# Minibinder substitutions against an MBL fold metallo-hydrolase from Jeotgalibaca porci

Target sequence: PFRISFLKTLHPVPCYALEIIEITTGKKLVFTADSGYLADFVSFSKDADVLLADTNFFQGQEGHKVHMTSYEVGNIAKEAKVQKLILTHLPPSGEWEKLLEEAKEAAGDVVVQLAEKDLQIII

Starting binder sequence: QVLTPEELEKALIARFRFPDGQVEIIRTAEGEVYVMVRKSPDSEHTVILLREAEEYGGVYKVN

This is the structural model for those sequences.
């Protein structure tokens, strides 16, 4: 059995982030969906085994009302103490190694990886 | 909405294998987000449309 909770995101159209908990194990997944930064993401993501986060911008564009930056999602992951941060909705310009390094710097000891085609994660 | 296997493959954001089940997060070309949950590899998915989540007050249980 799973419990799914929702958080309305910061986005120009109604959009919801997901908290998904497997009740029998306590394993927790959070997906931000499309969003600019919300401080509520820290409490929403607290102790998640995986945080899958909208990371459409490189550092320097903090406060955007549509998508988050590498530094914003990294800071959320660190403050929430997640086990793994996965960056999704990547910048269309490429340079994803740069994005990843920015997120790692912000995330401290949290494991960070880029999303990829056919992403499958064992929790 | 009903997705063909090809549409599902293109829409899949991620598949998560939990100890006792599987969760897939799907985003269609139209921007709709679905959560597909199954308890075992052979069971059928329970499908949740995120637009409907607002109607449930923000919490949904899948047994």
């Amino acid at each position: 059995p799973f419990r799914i909770s929702f958080l309305k995101t910061l986005h120009p159209v109604p959009c919801y982030a997901l908290e998904i908990i497997e009740i029998t194990t306590g394993k927790k997944l959070v997906f931000t969906a499309d969003s600019g930064y919300l401080a509520d993401f820290v409490s929403f993501s607290k102790d998640a085994d995986v945080l899958l986060a909208d990371t459409n911008f490189f550092q320097g564009q903090e406060g955007h009302k549509v998508h988050m930056t590498s530094y914003e999602v990294g800071n959320i992951a660190k403050e929430a103490k997640v086990q793994k941060l996965i960056l999704t909705h990547l910048p269309p310009s490429g340079e994803w190694e740069k994005l990843l390094e920015e997120a790692k710097e912000a995330a401290g000891d949290v494991v960070v990886q880029l999303a990829e085609k056919d992403l499958q994660i064992i929790i | 909405q009903v997705l063909t296997p090809e549409e599902l493959e293109k829409a899949l954001i991620a598949r998560f294998r939990f100890p006792d089940g599987q969760v897939e997060i799907i985003r269609t070309a139209e921007g709709e987000v679905y959560v597909m949950v199954r308890k075992s590899p052979d069971s059928e998915h329970t499908v949740i449309l995120l637009r409907e989540a607002e109607e449930y007050g923000g919490v949904y249980k899948v047994n």

All structures and binding effects described here came from computational prediction, not from experiments.

## Trial 1: Asp20→His and Val37→Tyr

When it came to Asp20→His with Val37→Tyr, predicted binding became far worse than for the starting design, which remained the template (the best design so far). Binder Asp20, in a loop, had hydrogen-bonded to target Thr24 and, through the backbone, to Glu22, while binder Val37 had rested against target Phe2. The larger rings may not have fitted, but the variant had no reliable docked structure to show this.

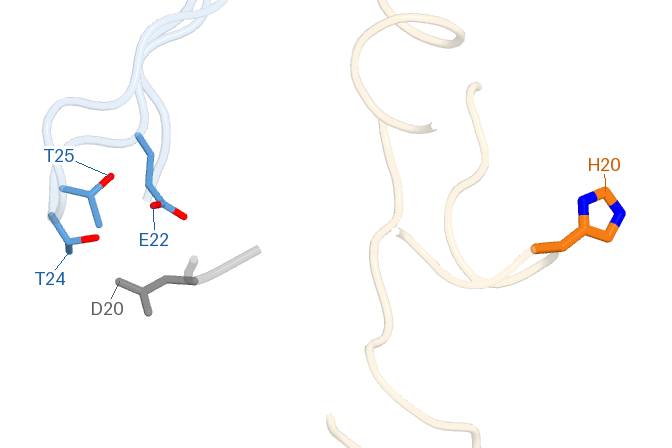
Asp20→His overlaid on the template's pose near target Glu22, Thr24 and Thr25, with the old side chain gray, the new one orange and target residues blue. Dashes in these pictures mark polar contacts in a single prediction; the text follows the consensus of the predictions, so the two can differ.

## Trial 2: Phe16→Val and Phe18→Ile

Relative to the template, Phe16→Val with Phe18→Ile was predicted to bind worse. The smaller side chains stayed hydrophobic but reached less far: position 16, on the binder's first strand, lost target Val50 and Leu52, and position 18, in the following loop, lost target Lys27 and Leu29. The loop's backbone hydrogen bonds to target Glu22 also disappeared, suggesting that the rings helped seat it.

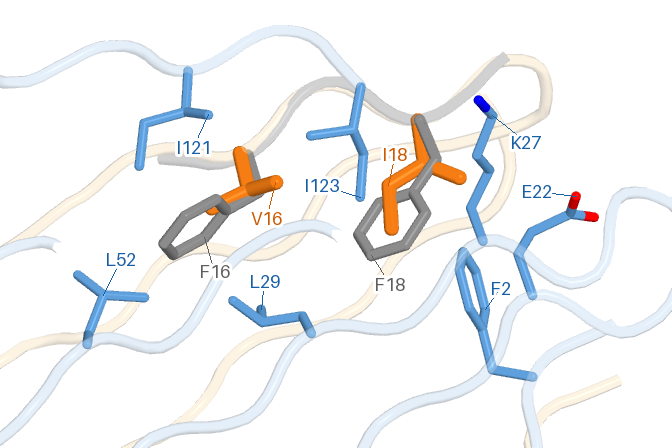
Phe16→Val and Phe18→Ile among target Phe2, Glu22, Lys27, Leu29, Leu52, Ile121 and Ile123.

## Trial 3: Gly21→Pro and Tyr60→Leu

Gly21→Pro with Tyr60→Leu was strongly unfavorable for predicted binding, and no dependable complex emerged. Both original residues had formed backbone hydrogen bonds, binder Gly21 to target Glu22 and binder Tyr60 to target Ile4. Proline lacks an amide hydrogen and restricts the backbone, so it may have distorted the loop, although the leucine could also have contributed.

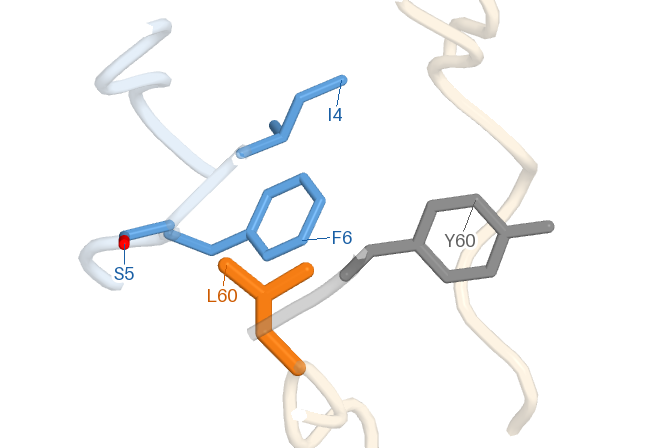
Tyr60→Leu overlaid on the template's pose beside target Ile4, Ser5 and Phe6.

## Trial 4: Phe16→Tyr and Arg27→His

The Phe16→Tyr, Arg27→His variant was expected to bind the target far worse, and its placement was uncertain. Binder Phe16 had sat among target Leu29, Val50, Leu52, Ile121 and Ile123, an oily setting for an added hydroxyl. Binder Arg27, on the second strand, had formed a salt bridge with target Asp34, which a shorter, mostly neutral histidine would probably not preserve.

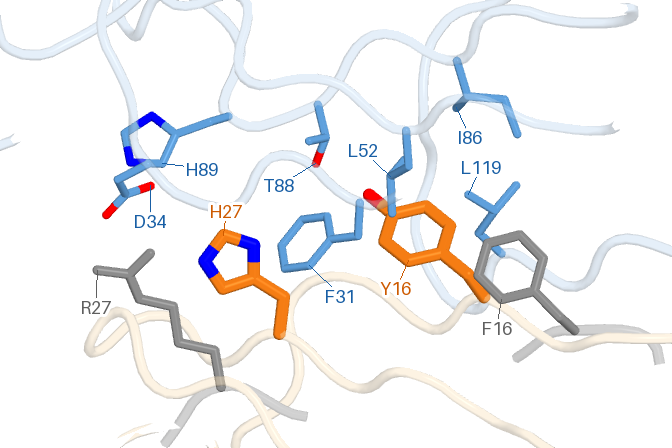
Phe16→Tyr and Arg27→His overlaid on the template's pose near target Phe31, Asp34, Leu52 and Leu119.

## Trial 5: Val37→Ala and Glu54→Asp

With Val37→Ala and Glu54→Asp, modelled binding became far worse and no trustworthy pose was found. Binder Val37 had contacted target Phe2, and binder Glu54, in the second helix, had hydrogen-bonded to target Tyr16. The effects of the two shortenings could not be separated, but both a larger and a smaller residue at 37 had now accompanied a steep decline.

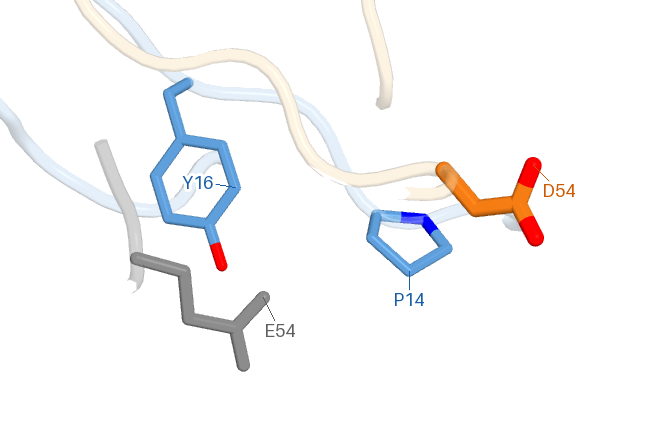
Glu54→Asp overlaid on the template's pose near target Pro14 and Tyr16.

## Trial 6: Ile13→Phe and Ala14→Met

Compared with the template, Ile13→Phe with Ala14→Met was predicted to bind about the same. Binder Ile13 had only grazed the target, whereas Phe13 paired its backbone with target Asp118 and Leu119. Binder Met14 kept alanine's contact with target Leu119 and also reached Leu52. The first strand apparently had room for larger side chains here, but the substitutions were not kept.

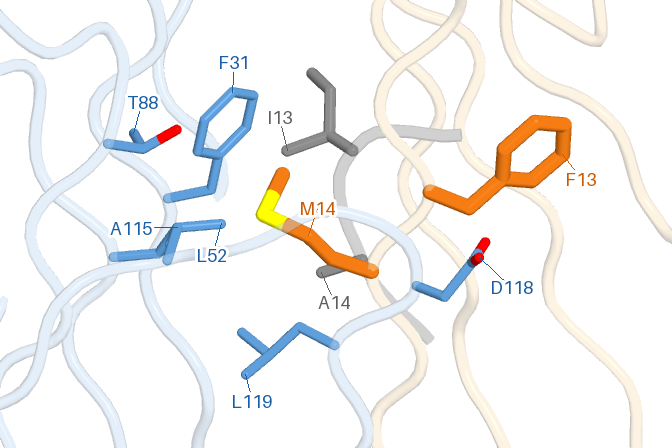
Ile13→Phe and Ala14→Met near target Phe31, Leu52, Asp118 and Leu119.

## Trial 7: Leu12→Tyr and His45→Trp

Leu12→Tyr with His45→Trp was favorable for predicted binding, and both substitutions entered the template. Binder Leu12 had made no stable contact, while Tyr12 hydrogen-bonded to the backbone of target Glu116. Loop position 45 had no persistent target contact with either residue. Tyrosine's reach and hydroxyl offered the more visible explanation, although an indirect effect of the tryptophan remained possible.

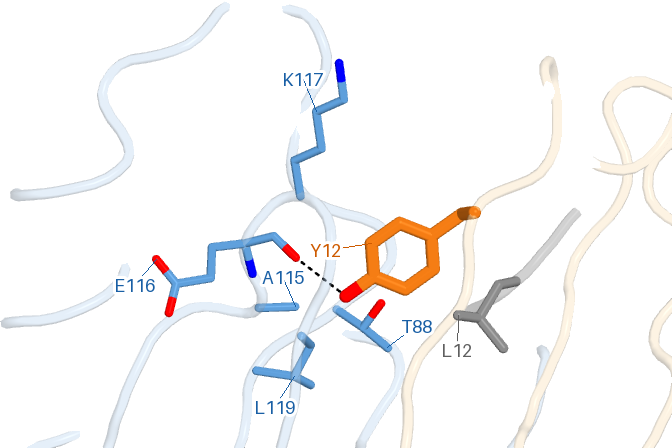
Leu12→Tyr near target Thr88, Ala115, Glu116, Lys117 and Leu119.

## Trial 8: Arg15→Leu and Glu54→Gly

The Arg15→Leu, Glu54→Gly variant was predicted to bind the target better and became the template. Binder Leu15 gave up arginine's salt bridge to target Asp118 but retained the backbone pairing with Leu119 and Ile121. Binder Glu54 had by then only brushed target Tyr16. With glycine there, binder Leu50 reached target Phe31 and binder Glu55 met target Tyr16, so the helix may have settled more snugly. The gain came despite binder Tyr12 losing its hydrogen bond.

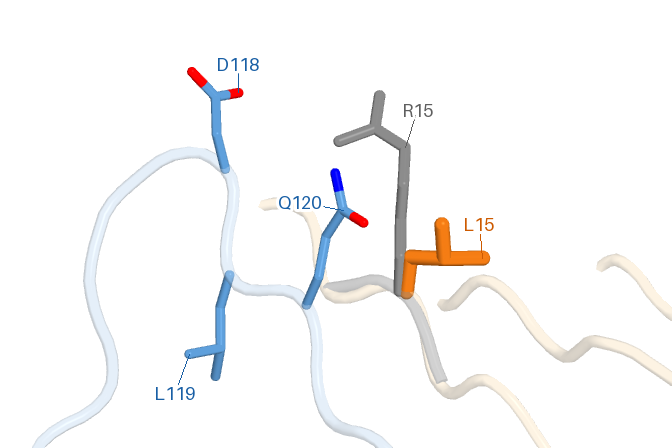
Arg15→Leu beside target Asp118, Leu119 and Gln120.

## Trial 9: Phe18→Lys and Ala53→Ile

When it came to Phe18→Lys with Ala53→Ile, expected binding fell sharply and the binder could not be placed reliably. Binder Phe18 had nestled among target Phe2, Glu22, Lys27, Leu29 and Ile123, where a flexible, charged chain would probably replace a ring poorly. Binder Ala53 had lain against target Phe6, where a branched side chain might crowd the helix.

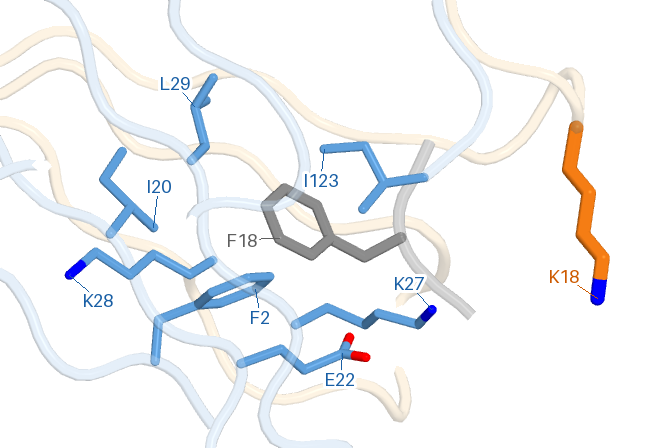
Phe18→Lys overlaid on the template's pose among target Phe2, Glu22, Lys27, Leu29 and Ile123.

## Trial 10: Gly54→Glu and Gly58→Asp

Relative to the template, Gly54→Glu with Gly58→Asp was modelled as a weaker binder. Binder Glu54 hydrogen-bonded to target Tyr16, but binder Leu50 lost target Phe6 and Phe31, and binder Glu55 lost Tyr16. Loop position 58 only skimmed the target before and after. The new bond may have come at the expense of the helix's wider packing.

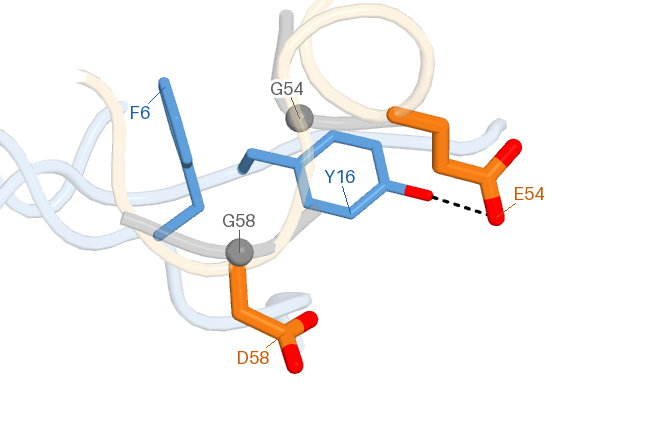
Gly54→Glu and Gly58→Asp near target Phe6 and Tyr16.

## Trial 11: Arg27→Tyr and Arg38→Gln

Arg27→Tyr with Arg38→Gln was highly unfavorable for computed binding. Binder Tyr27 still hydrogen-bonded to target Asp34 but could not form arginine's salt bridge, while position 38 remained at the fringe of target Phe2. The binder shifted, and its Ala53, Glu55 and Val59 lost target contacts. A neutral hydrogen bond seemed a poor replacement for the charge pair.

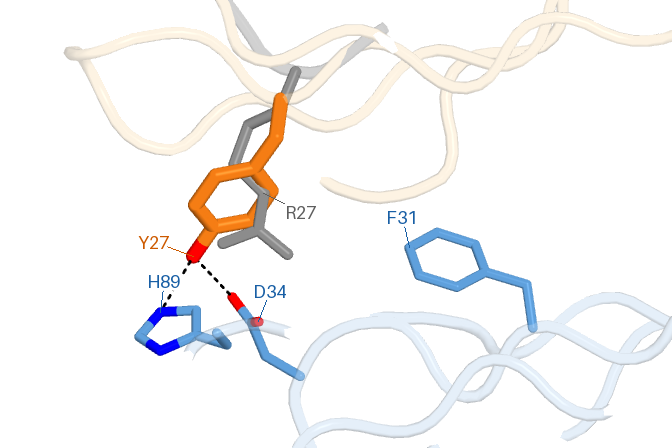
Arg27→Tyr near target Phe31, Asp34 and His89.

## Trial 12: Ala14→Phe and Leu15→Asn

The Ala14→Phe, Leu15→Asn variant was expected to bind the target better, and both substitutions were carried forward. Binder Phe14 spanned target Leu52 and Leu119, where alanine had met only Leu119, and binder Asn15 made the same contacts as leucine. Nearby, binder Glu9 and Ala11 gained backbone hydrogen bonds to target Lys117, and binder Tyr12 settled against target Glu116. Methionine had reached both leucines without a net gain, so the ring's shape or the accompanying asparagine may have mattered.

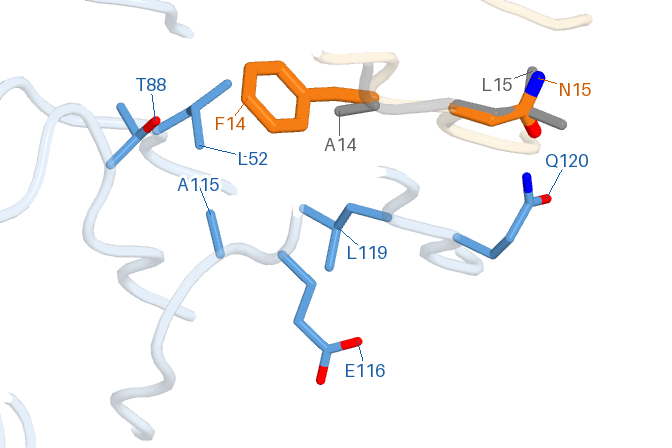
Ala14→Phe and Leu15→Asn near target Leu52, Leu119 and Gln120.

## Trial 13: Phe14→Trp and Val62→Asn

With Phe14→Trp and Val62→Asn, predicted binding became far worse. Binder Trp14 kept both leucine contacts, reached target Thr88 and Ala115, and hydrogen-bonded to the backbone of Glu116. However, binder Asn62 lost valine's backbone pairing with target Phe2. Asparagine favors strands less than valine and may have frayed the binder's last strand, though the bulky tryptophan could also have strained the fit.

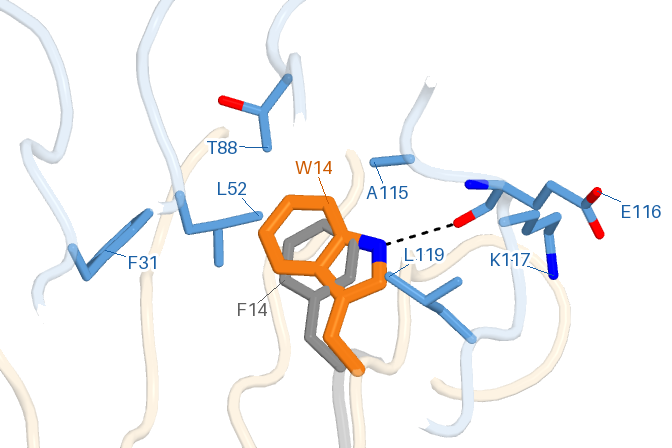
Phe14→Trp among target Leu52, Thr88, Ala115, Glu116 and Leu119.

## Trial 14: Glu9→Asp and Arg27→Ile

Against the template, Glu9→Asp with Arg27→Ile was predicted to bind far worse. Position 9, in the binder's first helix, kept its backbone hydrogen bond to target Lys117. Binder Ile27 lost the salt bridge to target Asp34 and hardly reached Phe31, while binder Leu50 lost target Phe6 and Tyr16. As with histidine and tyrosine at 27, the missing positive charge was a plausible cause.

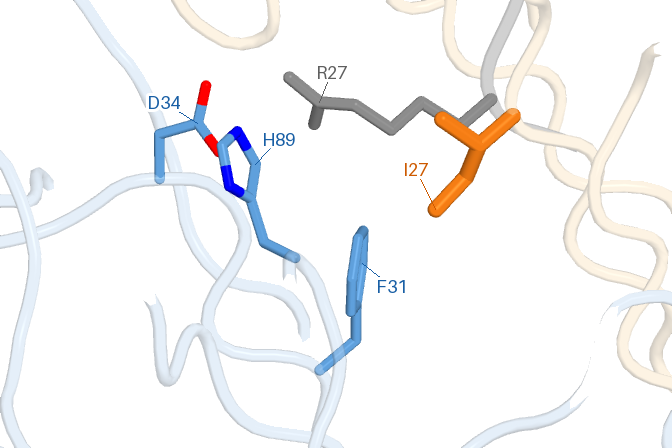
Arg27→Ile near target Phe31, Asp34 and His89.

## Trial 15: Tyr12→Glu and Gly54→Asp

Tyr12→Glu with Gly54→Asp was unfavorable for modelled binding. Binder Tyr12 had lain against target Glu116 and Lys117, and glutamate lost that packing, possibly repelled by Glu116. Binder Asp54 hydrogen-bonded to target Tyr16, but binder Leu50 again lost target Phe31 and binder Glu55 lost Tyr16, echoing the change seen with glutamate at 54.

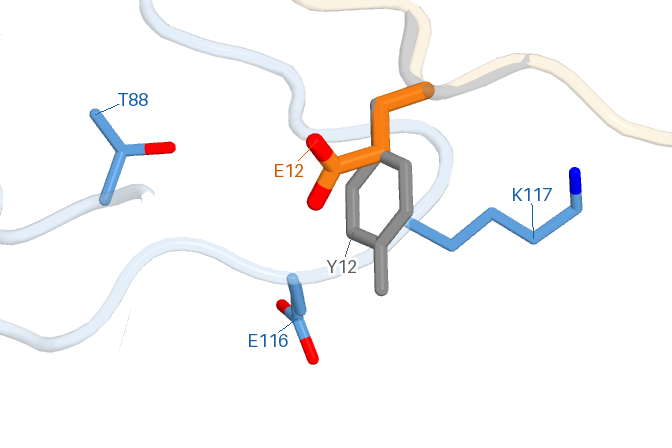
Tyr12→Glu near target Thr88, Glu116 and Lys117.

## Trial 16: Lys10→Glu and Asn15→Gln

The Lys10→Glu, Asn15→Gln variant was predicted to bind the target about as well, and the template was retained. Binder Glu10 made a backbone hydrogen bond to target Lys117, which lysine had only approached. Binder Gln15 added a hydrogen bond to target Gln120 and preserved the strand pairing. Such polar bonds may add little when water can satisfy the same groups.

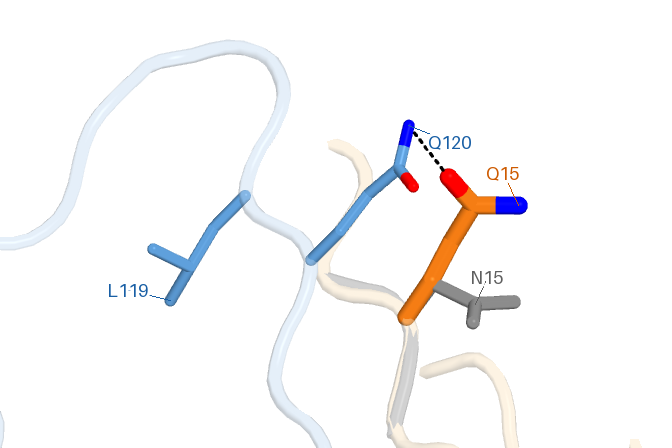
Asn15→Gln beside target Leu119 and Gln120.

## Trial 17: Gly21→Tyr and Gly58→Gln

When it came to Gly21→Tyr with Gly58→Gln, computed binding became far worse. Binder Tyr21 kept the backbone hydrogen bond to target Glu22 and added packing against Pro1 and Phe2, while position 58 lost its faint contact with target Ile4, Ser5 and Phe6. These contacts did not explain so large a drop. Either loop may have needed a backbone conformation that glycine adopts most easily.

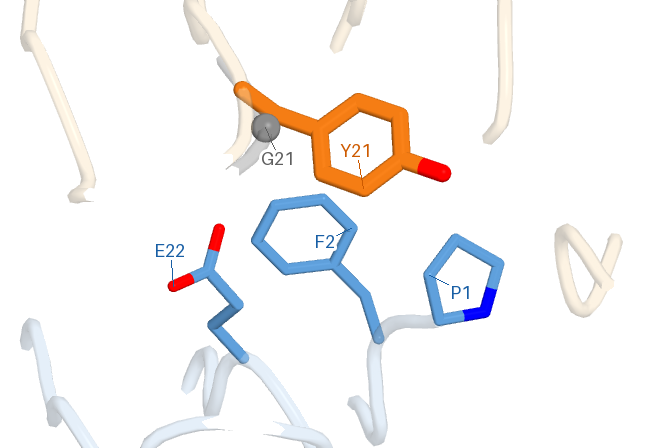
Gly21→Tyr beside target Pro1, Phe2 and Glu22.

## Trial 18: Val23→Ala and Glu55→Arg

Relative to the template, Val23→Ala with Glu55→Arg was expected to bind about the same and was not adopted. Binder Ala23 gave up most of valine's packing against target Phe2 and Ile20, while binder Val37 gained target Ile4, perhaps in compensation. Binder Arg55 leaned on target Tyr16 as glutamate had, suggesting that this contact did not depend on the sign of the charge.

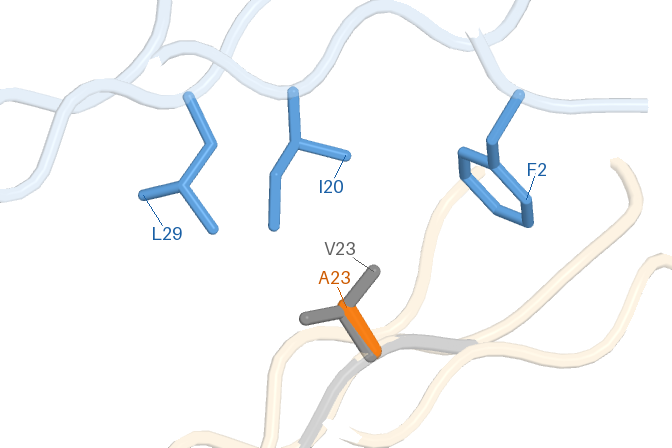
Val23→Ala near target Phe2, Ile20 and Leu29.

## Trial 19: Tyr12→Glu and Gly54→Arg

Tyr12→Glu with Gly54→Arg was unfavorable for predicted binding. Binder Glu12 again lost tyrosine's packing and only brushed target Lys117. Binder Arg54 lay against target Tyr16, while binder Leu50 lost target Phe6 and Phe31 and binder Glu55 lost Tyr16. Acidic and basic residues at 54 had rearranged the helix contacts similarly, pointing to bulk more than charge, though their share of the decline was not isolated.

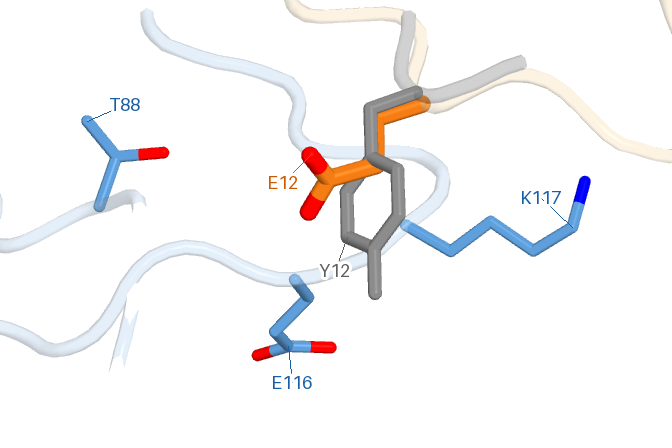
Tyr12→Glu near target Thr88, Glu116 and Lys117.

## The best design and what the predictions favored

The best design was the template from trial 12, carrying Leu12→Tyr, Ala14→Phe, Arg15→Asn, His45→Trp and Glu54→Gly. It was predicted to bind far better than the starting design, with a confidently modelled interface.

Final binder sequence: QVLTPEELEKAYIFNFRFPDGQVEIIRTAEGEVYVMVRKSPDSEWTVILLREAGEYGGVYKVN

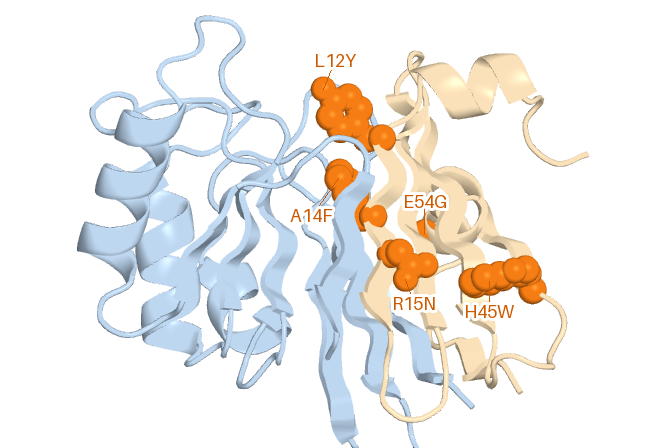
The whole final complex, with the target pale blue, the binder pale orange and side chains that differ from the start shown as orange spheres.

The predictions favored a binder that paired with two target strands: binder residues 13, 15 and 17 ran along target Lys117 to Ile123, and binder Tyr60 and Val62 joined target Ile4 and Phe2. Between these edges, they favored phenylalanines at binder positions 14, 16 and 18 over the hydrophobic surface around target Leu29, Leu52, Leu119 and Ile123. Binder Tyr12 covered target Glu116 and Lys117, Arg27 supplied a positive charge for target Asp34, and Val37 met target Phe2. Glycine at binder position 54 appeared to let Leu50 lie against target Phe6, Tyr16, Leu18 and Phe31. Positions 15 and 55 seemed more tolerant.

Because substitutions came in pairs, each preference remained an inference. The predictions argued against removing the charge at binder position 27, shrinking or adding polarity to the rings at 16 and 18, placing glutamate at 12, resizing Val37, putting asparagine at 62, adding bulk at 54, or replacing the loop glycines at 21 and 58. Extra contacts were not enough on their own, and the models favored them when the strand pairing and surrounding packing stayed largely intact.